# A nanobody against a cold-shock domain protein from Rhodospirillales

The surface covered by the nanobody is a stretch of β-sheet and its adjoining loops on a cold-shock domain (CSD) protein from Rhodospirillales. The strands carry several aromatic side chains, and the loops carry both acidic and basic ones.

Target: MSDYQGDGGDVREVRGKIKWFRADKGYGFVTPADGSSDVFLHISALKDAGLQDAPEGSSIHCEVGQGRKGIQVLRIISLDTSTATARPPRRPSMPPRMSDH

Starting nanobody: QVQLVESGGGLVQAGGSLRLSCAASGNLFDVYTMGWYRQTPGSQRELVATILASEGNFAGNTNYVDSVKGRFTISGDNAKNTVYLQMSSLKPEDTAVYYCNLGDLGSLVSDEYEYWGQGTQVTVSS

Co-folded model of the target and the binder:
């Protein structure tokens, strides 16, 4: 029963869903299932796990904690793409600015 | 090239409050963190608080070391590219040099994507 976090105890396991990931920019976000704030996901964590992409809606189990630049995914334990949502075709890199129906 | 200018440190009695400010200028990134680390002599720098900035706005996604949760609040002013650390209920253990940090989240290449302020002393007397 002693889960006291006296030093460096800021790593936690998170289960959630890929909110979105831009492989062309090399980053995206995870929405934790517990309703906590979205977590930054850098492509380096994907590459360390042998992955190239993280499709929106995929289920992710990961370690989250203090990286060099703040809170982020430190390590991907698993990524299940069978829950990914159908991805709409990507628009050009210039998103619409005047009308978004 | 990014420059960080810190202010707001000083001497305060235990239980008191201070607000630190850090203004960023230069060529900012698409996605980055800003925040505060602190250091006492002979120790490594400890993260205190960070906030995410995306597309020119501070978007939340705040993080705090456990020892300051509920007492410190990080926030940002988009128009000034400035982050603030509101420190309340200060304790002697909060005494340290506080450094502003900006880190480019889109790069893995080198330390040149990470920038530090000059440091400001916070001293909490008992």
């Amino acid at each position: 029963m002693s889960d006291y976090q006296g030093d460096g105890g800021d790593v936690r396991e998170v289960r959630g869903k890929i909110k979105w990931f831009r492989a062309d920019k090399g980053y995206g976000f995870v929405t934790p299932a517990d309703g906590s704030s979205d977590v930054f996901l850098h492509i380096s964590a994907l590459k360390d796990a042998g992955l190239q992409d993280a499709p929106e809606g995929s289920s992710i189990h990961c370690e989250v904690g203090q990286g060099r630049k703040g809170i982020q995914v430190l390590r991907i334990i698993s990524l299940d793409t069978s829950t990914a949502t159908a991805r709409p075709p990507r628009r050009p890199s210039m998103p619409p600015r005047m009308s978004d129906h | 090239q990014v420059q960080l200018v810190e202010s707001g440190g000083g001497l305060v009695q235990a239980g008191g409050s201070l607000r630190l400010s850090c203004a960023a200028s230069g060529n900012l990134f698409d996605v980055y963190t800003m925040g505060w680390y602190r250091q006492t002599p002979g120790s490594q720098r400890e993260l205190v608080a960070t906030i995410l900035a995306s597309e020119g706005n501070f978007a939340g996604n705040t993080n705090y070391v456990d020892s300051v949760k509920g007492r410190f609040t990080i926030s940002g002013d988009n128009a000034k590219n400035t982050v603030y650390l509101q420190m309340s209920s200060l304790k002697p253990e909060d005494t340290a040099v506080y450094y502003c940090n900006l880190g480019d989240l889109g790069s893995l290449v080198s330390d040149e994507y990470e920038y530090w302020g000059q440091g400001t002393q916070v001293t909490v007397s008992s």

Every structure and outcome here is a prediction, with no affinity measurement behind it. Numbering runs sequentially along each chain and follows no antibody scheme. All mutations are in the nanobody, and each mutant is compared with the parent sequence, the best design up to that point.

## Across the three CDR loops

The starting nanobody has no reliably modelled position on the target.

Leu52Asn, in CDR2, underperforms in silico. It trades a hydrophobic side chain for a small amide, but neither version docks convincingly, so no contact explains the result.

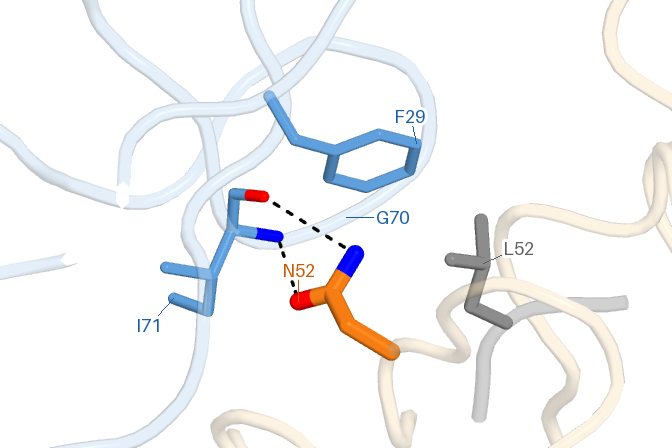
Leu52Asn near target Phe29, Gly70 and Ile71, with the old side chain gray, the new one orange and target residues blue. Here and below, any dashes link polar atoms that lie close in one sampled model; a bond that most other predictions lack is treated as absent in the text.

Leu105Tyr with Asp111Thr, both in CDR3, comes out behind in the prediction. Adding a ring and removing a charge leaves the placement uncertain.

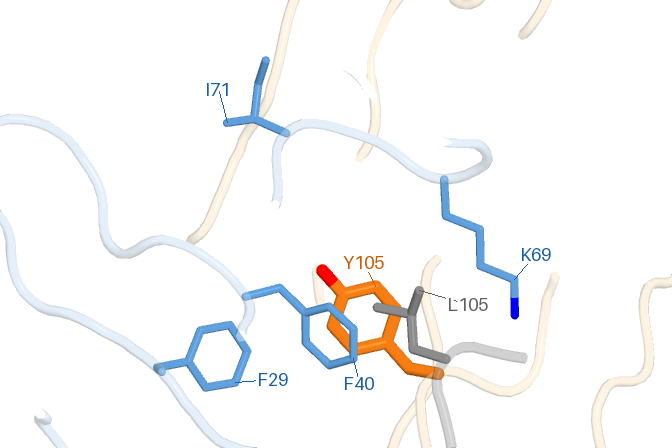
Leu105Tyr with target Phe29, Phe40, Lys69 and Ile71.

For Asp30Leu in CDR1, combined with Leu105Ile and Asp111Met, the predicted effect is negative. Two acids give way to hydrophobic residues without producing a defined interface.

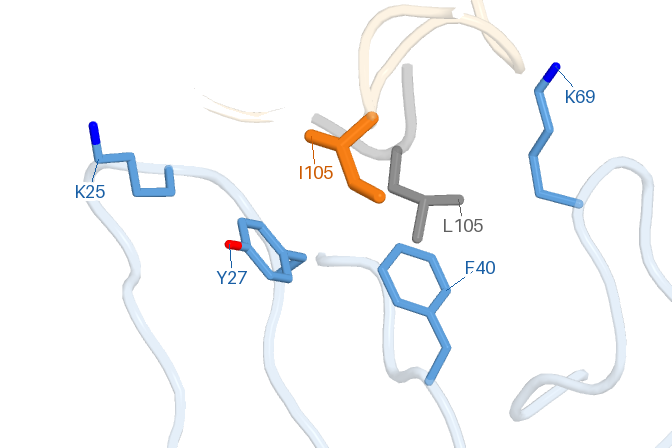
Leu105Ile with target Lys25, Tyr27, Phe40 and Lys69.

Thr33Glu in CDR1 with Tyr113Gln in CDR3 is predicted to be harmful. This more polar mutant also lacks contacts dependable enough to interpret.

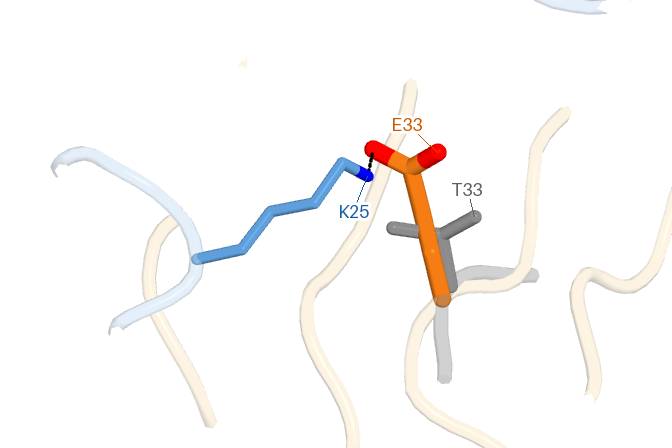
Thr33Glu and target Lys25, with the old binder laid onto the new pose.

Pairing Leu105Asp with Tyr113Gln underperforms in silico, again without a settled pose. Tyr113Gln is never tried alone, so its share is unknown.

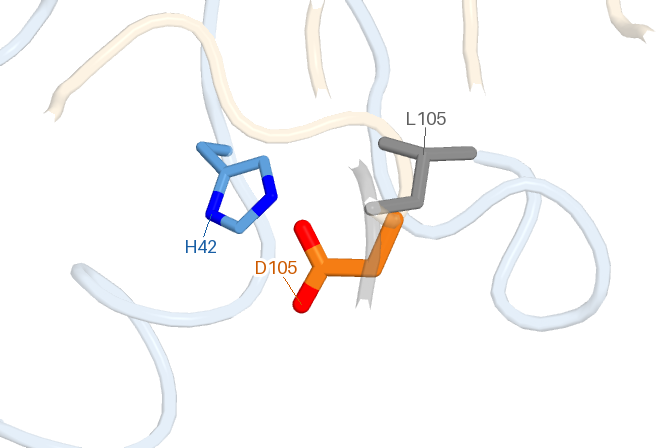
Leu105Asp and target His42, with the old binder laid onto the new pose.

Gly103Gln with Leu108Asn puts two amides into CDR3 and comes out behind in the prediction. The docking remains too uncertain to say why.

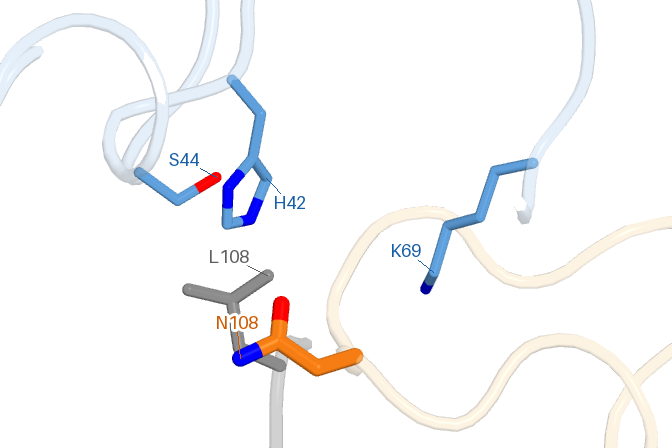
Leu108Asn with target His42, Ser44 and Lys69.

Leu108Trp is predicted to be harmless, though no help. The larger side chain does not establish a binding mode.

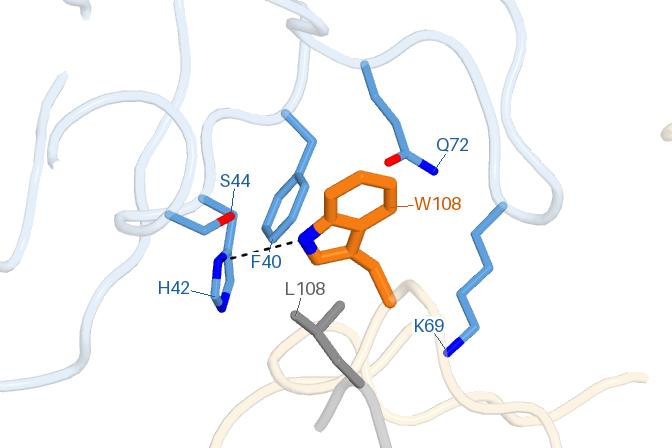
Leu108Trp and target Phe40, His42, Ser44, Lys69 and Gln72, with the old binder laid onto the new pose.

With Tyr113Arg, the predicted effect is about neutral. CDR3 gains a positive charge but still has no clear seat.

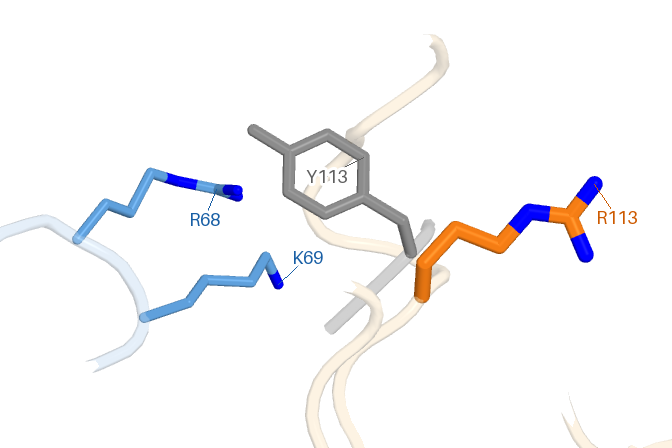
Tyr113Arg with target Arg68 and Lys69.

Val31Thr, in CDR1, underperforms in silico. A hydroxyl replaces a methyl group, with no trustworthy pose to show the consequence. The starting sequence remains the parent.

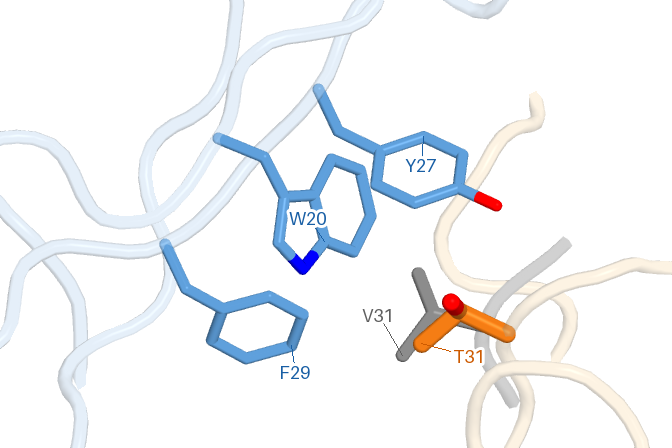
Val31Thr and target Trp20, Tyr27 and Phe29, with the old binder laid onto the new pose.

## CDR3, CDR1 and the target's sheet

Gly106Leu with Glu114Asp, both in CDR3, comes out ahead in the prediction. A credible pose now appears, with Leu106 resting against target Tyr27 and its backbone hydrogen bonding to target His42. Asp114 makes no lasting contact. Leucine offers the ring a nonpolar surface that glycine lacks, which makes it the likelier contributor, although the two mutations are not separated. Both enter the parent sequence.

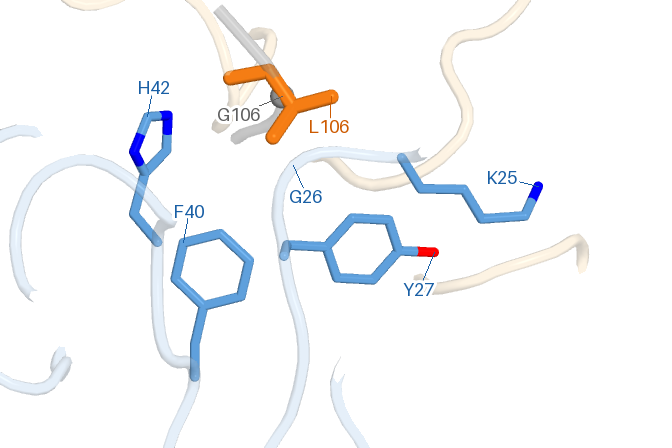
Gly106Leu with target Lys25, Gly26, Tyr27, Phe40 and His42.

For Asp30Arg with Ser107Trp, the predicted effect is strongly negative. In the parent, Asp30 only grazes target Lys25 and Tyr27, while Ser107 has a backbone hydrogen bond with target Arg68. The mutant loses the defined pose altogether. Arginine may be unwelcome near the target's lysine, or tryptophan may be too bulky beside Leu106. Neither is kept.

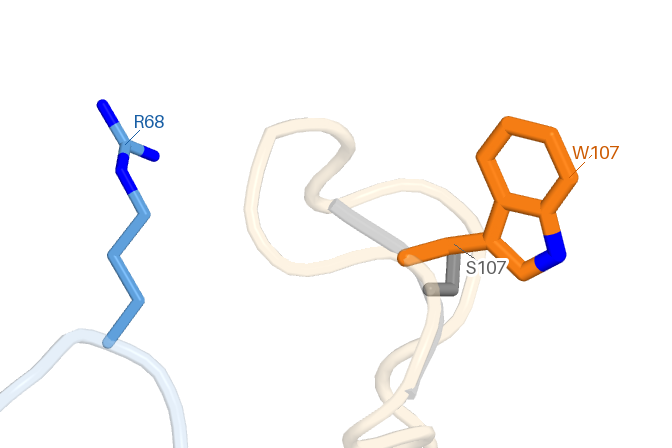
Ser107Trp with target Arg68.

## CDR2 and the aromatic patch

Ser54Trp outperforms the parent in silico. The serine hydrogen bonds to target Tyr27. Tryptophan also makes a hydrogen bond there and, as the pose shifts, packs against both Tyr27 and target Trp20. Its broad indole probably covers these rings in a way serine cannot. Trp54 is carried forward.

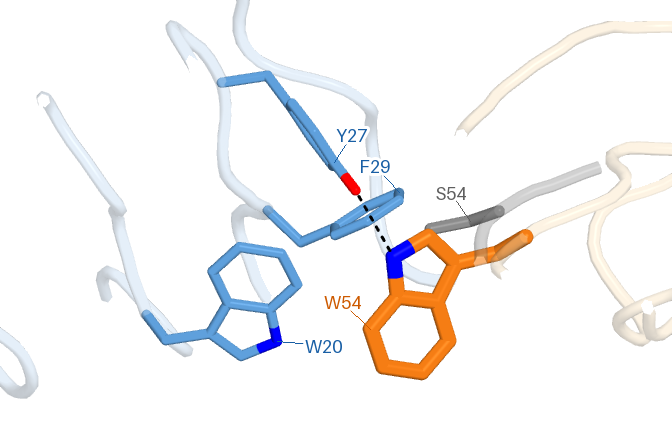
Ser54Trp with target Trp20, Tyr27 and Phe29.

Leu52Asn, applied to this new parent, is predicted to be helpful. The leucine lies against target Phe29, whereas asparagine hydrogen bonds to the backbone of target Ile71. The nanobody shifts again, and its framework Lys69 gains a salt bridge with target Asp10. In exchange, Trp54 loses its Trp20 packing and Tyr27 hydrogen bond, and nanobody Thr33 loses a hydrogen bond to the backbone of target Lys69.

The same mutation underperformed in the starting sequence. A plausible reading is that the amide pays off only once other residues hold it opposite a partner. Asn52 joins the parent sequence.

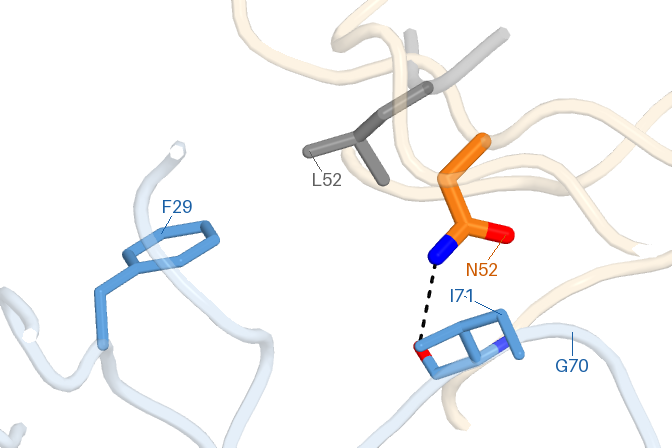
Leu52Asn with target Phe29, Gly70 and Ile71.

## CDR3 and the target's basic loop

Gly103Tyr, Asp104His and Ser107Tyr together come out far behind in the prediction. Tyr103 packs against target Lys69, which glycine only brushed, and position 107 stays in marginal contact with that lysine. His104, however, lacks the backbone hydrogen bond that Asp104 made with it. The pose moves, restoring the Thr33 hydrogen bond but taking Leu106 off target Phe40. Three rings may overcrowd the loop, and losing an acid near a lysine may add to the cost. The parent stands.

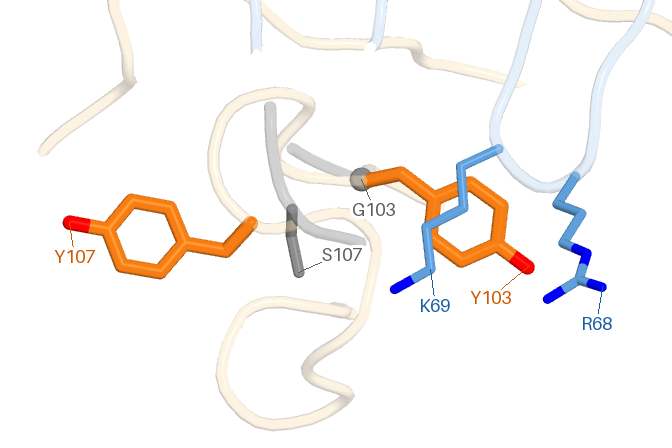
Gly103Tyr and Ser107Tyr by target Arg68 and Lys69, with the old binder laid onto the new pose.

Leu105Pro, Leu106Ser and Ser110Thr are predicted to be very harmful in combination. In the parent, Leu105 sits against target Phe40 and Lys69. Leu106 covers Tyr27 and Phe40 and bonds to His42 through its backbone, while Ser110 just reaches target Arg68. The mutant no longer docks convincingly and is dropped. Removing both leucines probably strips away important hydrophobic packing, and proline may also distort the loop.

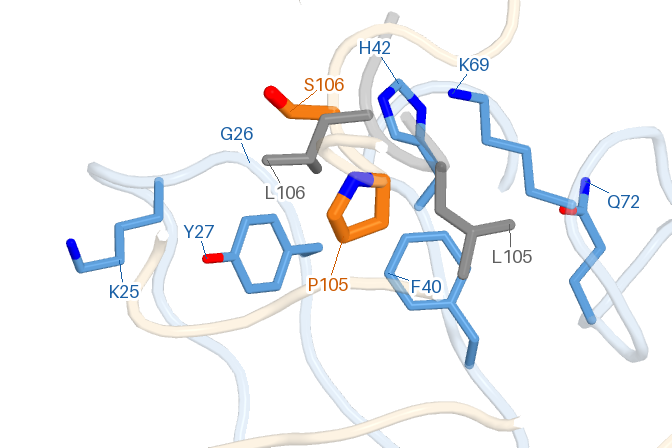
Leu106Ser and Leu105Pro with target Lys25, Gly26, Tyr27, Phe40, His42, Lys69 and Gln72.

Asp111Thr alone performs about the same as the parent in silico. The aspartate lies close to the like charge of target Asp3, and the threonine makes no persistent contact. Relieving that repulsion seems to be worth little by itself, and the parent is unchanged.

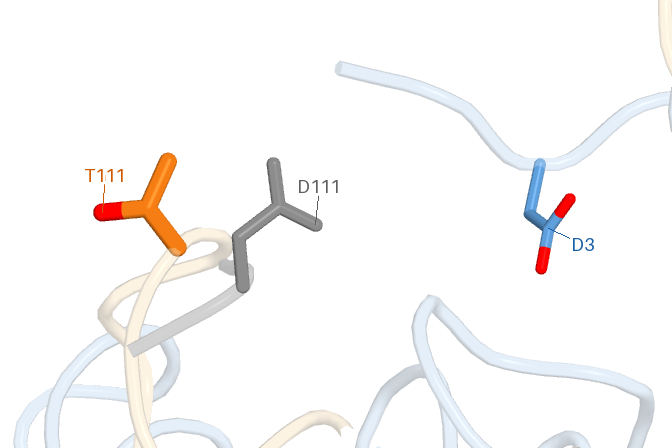
Asp111Thr with target Asp3.

For Glu55Gly in CDR2, together with Asp111Thr and Tyr113Asp, the predicted effect is positive. Position 55 gives up a faint contact with target Trp20, and position 111 exchanges the nearby Asp3 for a light touch on target Lys69. Tyr113 had no stable partner, but Asp113 forms a salt bridge with that lysine. Nanobody Ser107 now packs against the lysine too, and Val109 makes a backbone hydrogen bond with it, while Leu106 leaves target Phe40 and Leu108 leaves target His42.

Since Asp111Thr alone changed little, the new charge pairing is an attractive explanation. Glu55Gly or the combination could equally contribute. All three are kept.

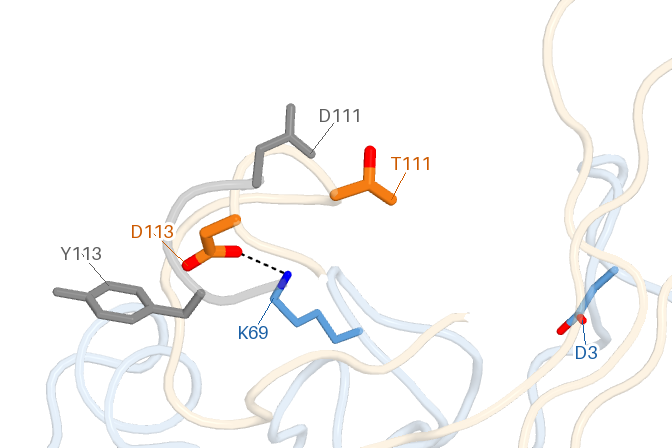
Tyr113Asp and Asp111Thr with target Asp3 and Lys69.

## The assembled interface

This mutant is the best design overall and comes out far ahead of the start in the prediction, with a confidently modelled interface. It carries Leu52Asn, Ser54Trp, Glu55Gly, Gly106Leu, Asp111Thr, Tyr113Asp and Glu114Asp.

Final nanobody: QVQLVESGGGLVQAGGSLRLSCAASGNLFDVYTMGWYRQTPGSQRELVATINAWGGNFAGNTNYVDSVKGRFTISGDNAKNTVYLQMSSLKPEDTAVYYCNLGDLLSLVSTEDDYWGQGTQVTVSS

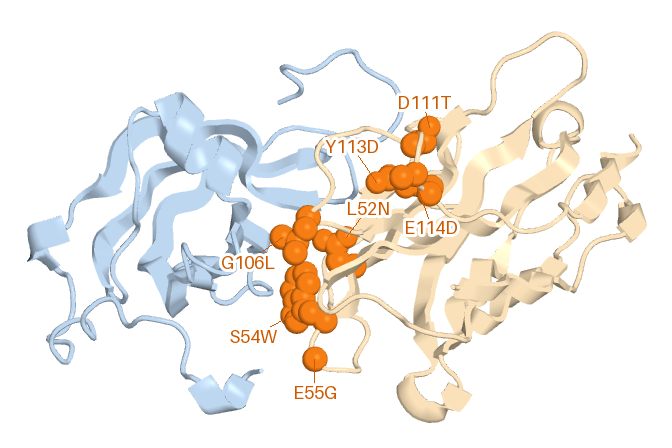
The whole final complex, with the target pale blue, the binder pale orange and side chains that differ from the start as orange spheres.

## What this target wants from a binder

The predictions favor hydrophobic cover for the target's aromatic strands. Nanobody Val31 lies against Tyr27 and Phe40, Leu105 against Phe40, and Leu106 against Tyr27, with its backbone bonded to His42. A large aromatic suits position 54, where tryptophan ends up on target Phe29 and Phe40.

Around target Lys69, the models favor acids and close backbone contact. Nanobody Asp113 and Asp114 form salt bridges with it, Val109 and Ser110 supply backbone hydrogen bonds, and Thr33, Leu105 and Ser107 pack alongside.

Small amides suit the rest of the site once the nanobody is seated. Its Asn52 and framework Asn61 bond to the backbones of target Ile71 and Asp38, respectively, and Asn63 bonds to target Gln66. Framework Leu47 also packs against Gln66, and the nanobody's own Lys69 pairs with target Asp10, although its Asp66 remains close to that like charge.

The predictions argue against giving up the leucines at 105 and 106, loading positions 103, 104 and 107 with rings, or combining arginine at 30 with tryptophan at 107. Each of these warnings comes from several mutations made together, so it applies most firmly to the combination.